A tryptophan set in a loop is the most distinctive residue of this site on a transporter from Marinilabiliaceae. The binder is a nanobody, numbered sequentially along its chain, as is the target. Structures and binding outcomes alike are computed, with no measured affinity behind them.

Target sequence: MQQRMVLLMGMFFWMVTAQAQQLDAEVMLQEVNKARGQKCKCGHERQSAAPALVWDEKLERAAQRHADDMARKNFFSHTGSDKSTVSSRVDKEKFVWMLVGENLADGYKNEADVVAGWITSPGHCKNIMNPEFTHMGVAVSKDGRYWVQVFATPME

Starting nanobody: EVQLVESGGGLVQPGGSLRLSCVGSGRSLNGYAVGWYRQAPGQEPEFLARITYDGSTDYADSVKGRFTISRDLAKSTVYLQMDYLKPEDTAVYYCNAEIRGGHYKAWGQGTQVTVSS

Folding the sequences together gives this model.
């Protein structure tokens, strides 16, 4: 640890640096909707363009809790440390859904890079291109390492 | 894929009771979490009750003590017993089913419950 005065500035700088890795929701939504707006291949399977998603803060909170869980407990899985699933995490935010999906990523630096990474993975690509999803929320863990993308379609 | 049909709705006076049924077709409901929801016109859907894969139950505060969820796996049926009904319970009632680890809820078409004098 640095000296007392430098330690105080260093501690505040580290806290600000951790905050500076928080996700830009407008950029994330733009990158995902850009990918959805064009036909593509997910692996070998053709995908039609899909309608734009809207951002949802309940889905974002579900994503944030899981991203931070993975960072705190040092694991990478759709199953939370409390045995939660994407569906139970969305339920906890009181989002009443008929369809839900989740993409995870580890170690990407920014929104464009993580979306490009998901598109190159056939399963993740199919989630992004699924025309039945209408809402999305995304979070990155406080340490900037784990990305969680949650999709859903609300019950009408 | 399970398909669901709700039944048991109708017109009832305040203070009355109804028992709704949610019947799964083509498959046993073993391995499914089944929930009941309602929606009144112009309002967001509201969670009411759920019975999970292991038979555990969960209730919204608005209905706790008045509503009871139960299941009969042999009949592929989940019930919602509704007691002490109030006019504000008037809504379309939906059941749903979600397989453990699944990403999709199967929803029924709904059954109307009207609580009025």
């Amino acid at each position: 640890m640095q000296q007392r005065m430098v330690l105080l500035m260093g501690m505040f700088f580290w806290m600000v640096t951790a905050q500076a890795q928080q996700l830009d929701a407008e950029v994330m939504l733009q990158e995902v909707n850009k990918a959805r707006g064009q036909k593509c291949k997910c692996g070998h399977e053709r995908q039609s363009a899909a309608p734009a998603l809207v951002w949802d803060e309940k889905l974002e909170r579900a994503a944030q809790r899981h991203a931070d869980d993975m960072a705190r407990k040092n694991f990478f899985s759709h199953t939370g440390s409390d045995k939660s699933t994407v569906s139970s995490r969305v339920d906890k935010e009181k989002f009443v859904w008929m369809l839900v999906g989740e993409n995870l990523a580890d170690g990407y630096k920014n929104e464009a890079d993580v979306v490009a990474g998901w598109i190159t993975s056939p399963g993740h690509c199919k989630n992004i291109m699924n025309p039945e999803f209408t809402h999305m929320g995304v979070a990155v863990s406080k340490d900037g390492r784990y990305w969680v993308q949650v999709f859903a379609t609300p019950m009408e | 894929e399970v398909q669901l049909v709700e039944s048991g709705g109708g017109l009832v006076q305040p203070g009355g009771s109804l028992r709704l049924s949610c019947v799964g077709s083509g498959r046993s409901l073993n391995g499914y979490a089944v929930g009941w929801y309602r929606q009144a016109p112009g309002q967001e859907p509201e969670f009411l009750a759920r019975i999970t894969y292991d038979g555990s139950t969960d209730y919204a505060d608005s209905v706790k003590g008045r509503f009871t969820i139960s299941r009969d796996l042999a009949k592929s049926t989940v019930y919602l017993q509704m007691d002490y009904l109030k006019p504000e319970d008037t809504a379309v009632y939906y059941c749903n089913a979600e397989i453990r680890g699944g990403h999709y809820k199967a929803w029924g078409q709904g059954t109307q419950v009207t609580v009025s004098s």

That tryptophan is the target's W97. Each round is compared with the baseline, the best design so far. The starting nanobody has no reliably predicted binding mode, so its contacts are unknown.

## Round 1: E98->Y

The binder's E98, an acidic residue in the CDR3 loop, becomes an aromatic tyrosine. Predicted affinity is lower, and the binder's placement stays uncertain.

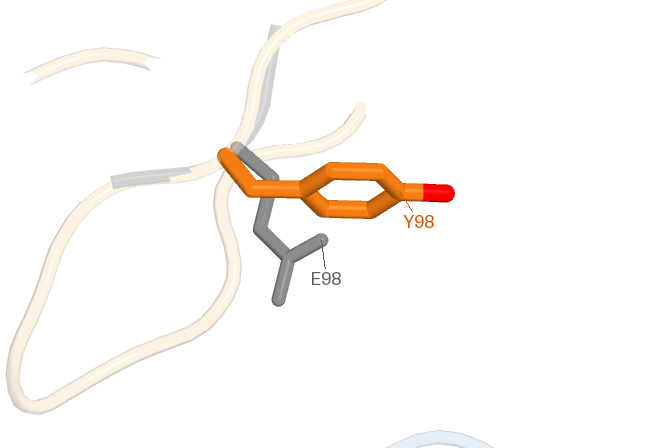
E98->Y, with the old binder overlaid on the new pose, the old side chain gray, the new one orange, and no target residue (blue in other close-ups) near enough to draw. The close-ups each come from a single predicted structure, whose polar contacts are dashed; the description keeps to bonds found in a majority of the models.

## Round 2: K105->I

Also in CDR3, K105 trades its positive charge for a branched hydrocarbon. The variant ranks lower, with no dependable structure to explain why.

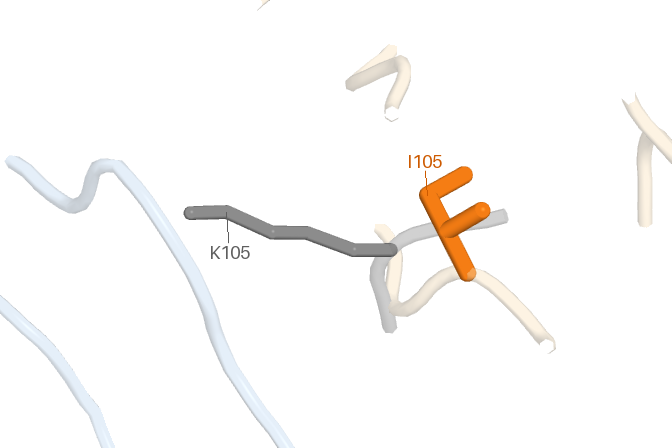
K105->I, with the old binder overlaid on the new pose and no target residue near enough to draw.

## Round 3: Y104->V

The ring of CDR3's Y104 gives way to a small valine. The calculation disfavors this, and the binding mode remains unresolved.

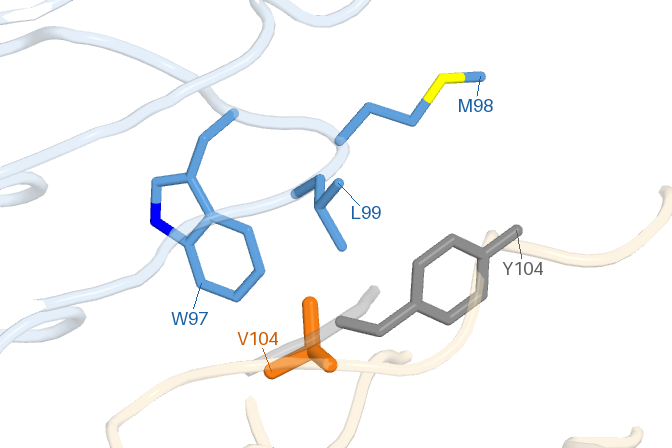
Y104->V beside the target's W97, M98 and L99.

## Round 4: H103->M

Flexible methionine replaces the polar ring of H103 in CDR3. This is expected to reduce affinity, and no trustworthy contacts emerge.

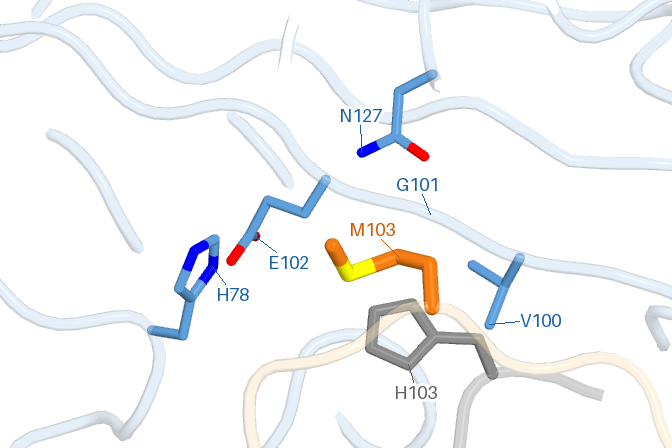
H103->M with the target's H78, V100, G101, E102 and N127.

## Round 5: Y104->M

The binder's Y104 becomes methionine, which is longer than valine. Predicted affinity is lower, and the complex is still too uncertain to interpret.

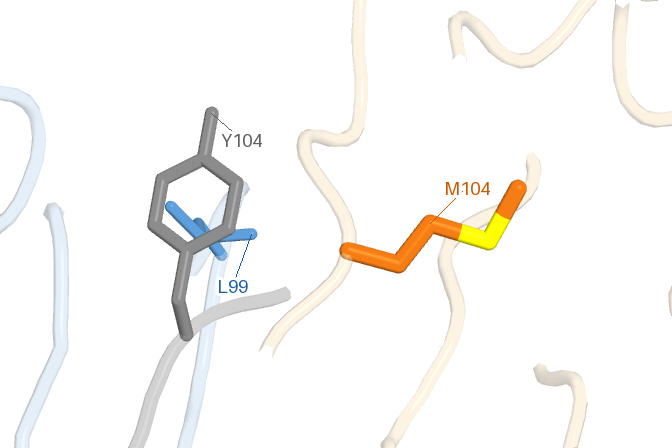
Y104->M near the target's L99, with the old binder overlaid on the new pose.

## Round 6: R50->I

In CDR2, the charged R50 becomes a nonpolar isoleucine. It ranks lower, again without a credible placement. The starting sequence remains the baseline.

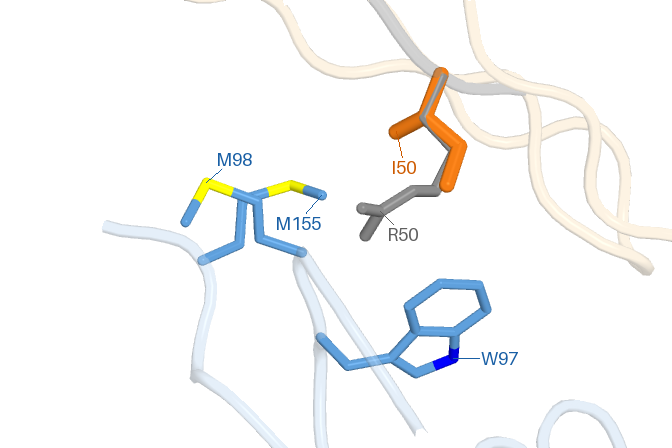
R50->I near the target's W97, M98 and M155, with the old binder overlaid on the new pose.

## Round 7: K105->R

The binder's K105, with no known partner, keeps its charge but gains a flat guanidinium tip. Predicted affinity is far higher, and this design becomes the baseline.

A well-defined complex now appears. R105 forms a salt bridge with the target's D91, lies against W97, and makes a backbone-to-backbone hydrogen bond with M98. Since lysine is also positive, charge alone cannot account for the gain. Arginine's reach and broad tip probably let it engage the carboxylate and the tryptophan ring together.

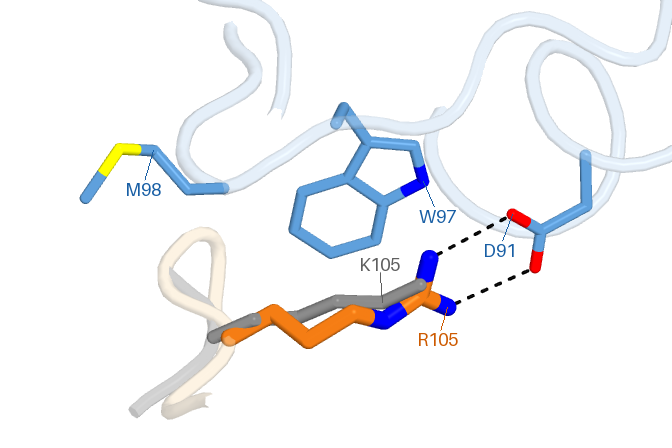
K105->R with the target's D91, W97 and M98.

## Round 8: R105->Q

Glutamine replaces R105, the binder's link to the target's D91, W97 and M98. The calculation strongly disfavors it, and the binding mode becomes uncertain. Glutamine can donate hydrogen bonds, but it is shorter and neutral, so it cannot preserve the salt bridge.

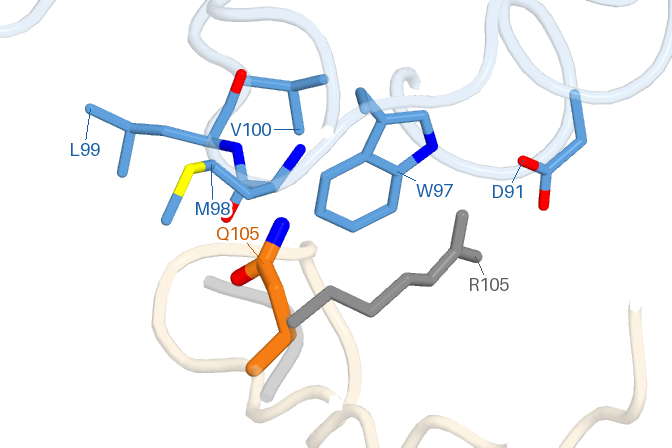
R105->Q overlaid on the earlier design's pose, with the target's D91, W97, M98, L99 and V100.

## Round 9: H103->I

The binder's H103 rests against the target's V100 and hydrogen-bonds to its backbone through both main chain and side chain. With isoleucine here, predicted affinity is about the same, so the baseline keeps histidine.

I103 retains the main-chain bond and touches the target's L99 and V100, but gives up the side-chain bond. Elsewhere, the binder's P45 loses the target's M155, E98 loses its hydrogen bond to S87, and Y104 loses M98. The added nonpolar contact may offset these losses.

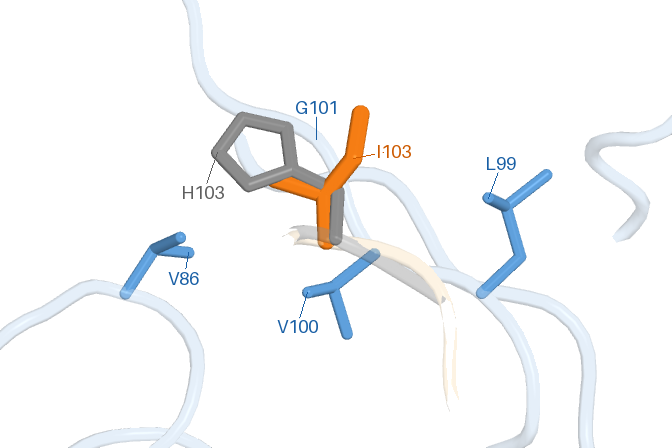
H103->I with the target's V86, L99, V100 and G101.

## Round 10: R105->L

Leucine takes over from R105, which pairs with the target's D91 and contacts W97 and M98. It ranks far lower, and the binder can no longer be placed reliably. Leucine could in principle cover a tryptophan, but it offers the aspartate nothing.

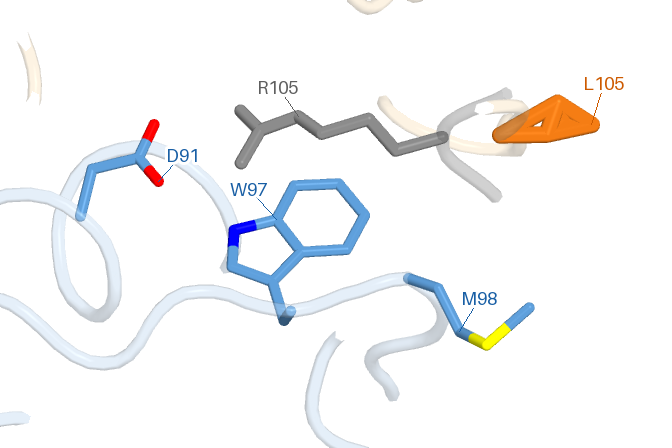
R105->L overlaid on the earlier design's pose, with the target's D91, W97 and M98.

## Round 11: R105->V

The same arginine, spanning the target's D91 and W97, shrinks to valine. A large drop in affinity is predicted, and the defined complex disappears. Valine probably lacks both the length and the charge required.

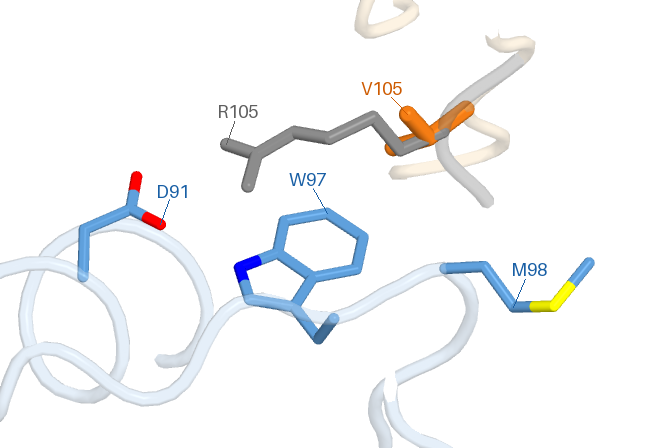
R105->V overlaid on the earlier design's pose, with the target's D91, W97 and M98.

## Round 12: R105->H

Histidine puts a polar ring in place of the arginine that meets the target's D91 and W97. This is expected to reduce affinity greatly, and it yields no dependable pose. Short and mostly uncharged at neutral pH, histidine seems a poor stand-in for guanidinium.

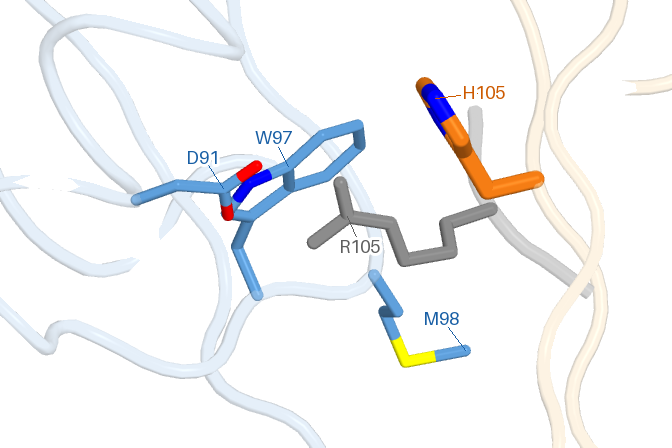
R105->H overlaid on the earlier design's pose, with the target's D91, W97 and M98.

## Round 13: E98->R

The binder's E98 hydrogen-bonds to the target's S87 and sits against W97. Arginine reverses its charge. Predicted affinity is far lower, and the binding mode is lost. Like tyrosine earlier, arginine is bulkier and lacks the carboxylate, which may be what suits the serine hydroxyl.

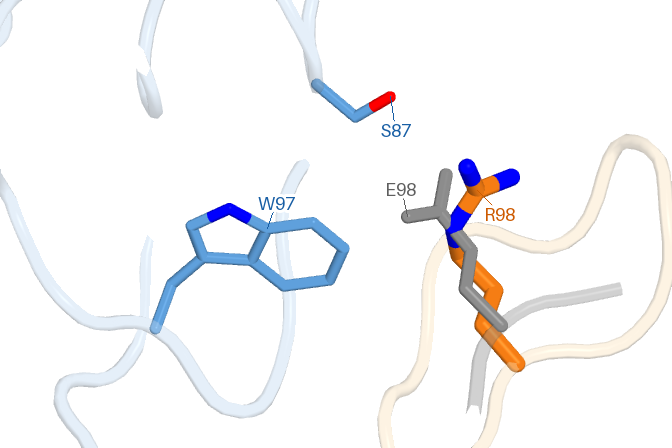
E98->R with the target's S87 and W97.

## Round 14: Y104->W

The binder's Y104, which leans on the target's M98 and L99, grows into tryptophan. The variant ranks lower. W104 keeps the L99 contact but not the one with M98, suggesting that the larger ring fits less well.

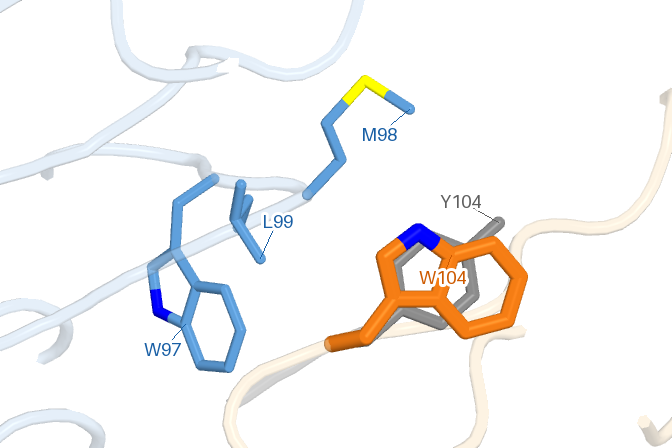
Y104->W with the target's W97, M98 and L99.

## Round 15: Y104->V

Valine is tried again, now with R105 present and Y104 touching the target's M98 and L99. It is strongly disfavored by the calculation, leaving no reliable placement. Valine may be too short to cover this strand.

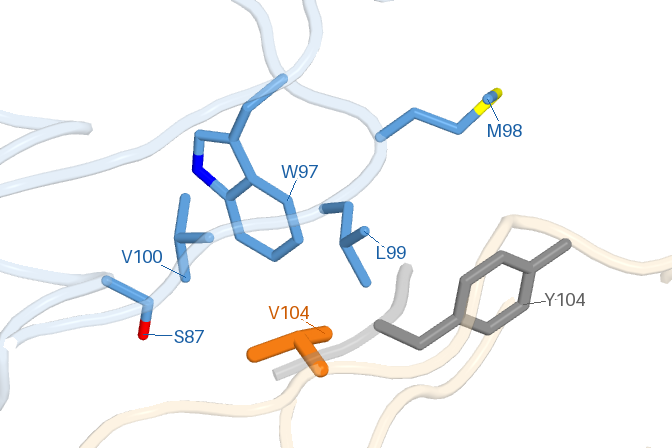
Y104->V with the target's S87, W97, M98, L99 and V100.

## Round 16: Y104->L

Leucine offers a larger aliphatic replacement for the tyrosine lying over the target's M98 and L99. Predicted affinity is much lower, and the complex is again ill-defined. Hydrophobicity alone appears insufficient here.

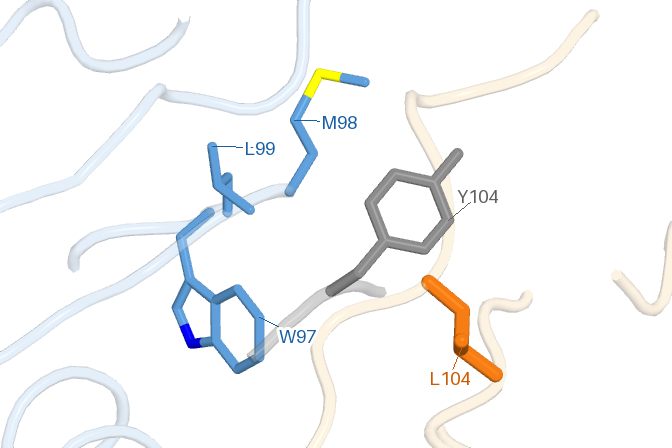
Y104->L overlaid on the earlier design's pose, with the target's W97, M98 and L99.

## Round 17: Y104->R

A long, charged arginine replaces the binder's Y104 and its ring contact with the target's M98 and L99. The mutation is expected to enhance affinity greatly, and it enters the baseline.

R104 still lies against the target's L99 and now forms a salt bridge with E132, in a nearby loop. Its hydrocarbon stem probably preserves some packing while its tip reaches a charge that none of the neutral residues could balance.

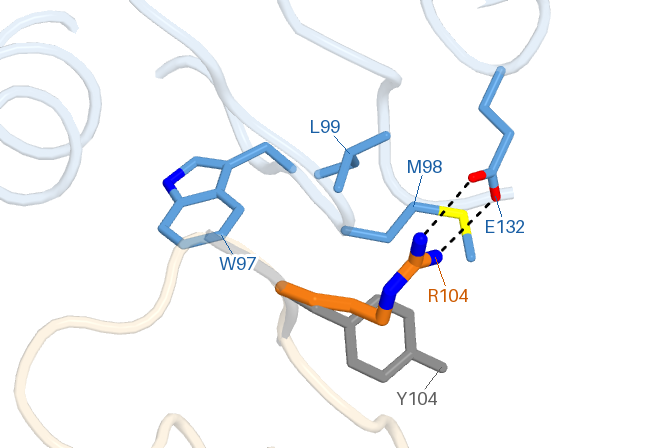
Y104->R with the target's W97, M98, L99 and E132.

## What the target wants

The best design is Y104->R + K105->R, which ranks far above the start and has a confidently predicted interface.

Final nanobody: EVQLVESGGGLVQPGGSLRLSCVGSGRSLNGYAVGWYRQAPGQEPEFLARITYDGSTDYADSVKGRFTISRDLAKSTVYLQMDYLKPEDTAVYYCNAEIRGGHRRAWGQGTQVTVSS

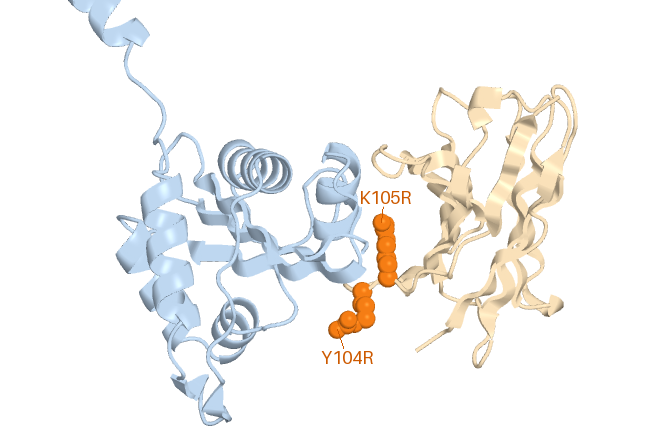
The final complex, with the target pale blue, the binder pale orange, and the side chains that differ from the start as orange spheres.

The predictions favor a CDR3 that hydrogen-bonds to the backbone of the target's M98 to V100 strand and reaches the acidic residues around it. Binder position 105 calls for arginine, serving the target's D91 and W97 together. Position 104 does best with arginine too, covering the target's L99 and pairing with E132. Glutamate is preferred at binder position 98, facing the target's S87. Position 103 bonds to the target's V100 through its main chain and accepts histidine or isoleucine, although methionine ranks lower in the starting sequence.

Outside CDR3, the binder's R50 also forms a salt bridge with the target's D91, a reason to keep it. The framework supplies nonpolar cover: Y37 and P45 meet the target's V96, and Y94 meets M155. The binder's W107 touches the target's V96, M98 and M155 and hydrogen-bonds to the W97 backbone. These framework residues are never mutated, so their individual importance is untested.

The calculations argue against lysine or neutral residues at binder position 105, aliphatic residues or tryptophan at 104, tyrosine or arginine at 98, and isoleucine at 50. Positive charge is favored where it can reach a target carboxylate with the right shape.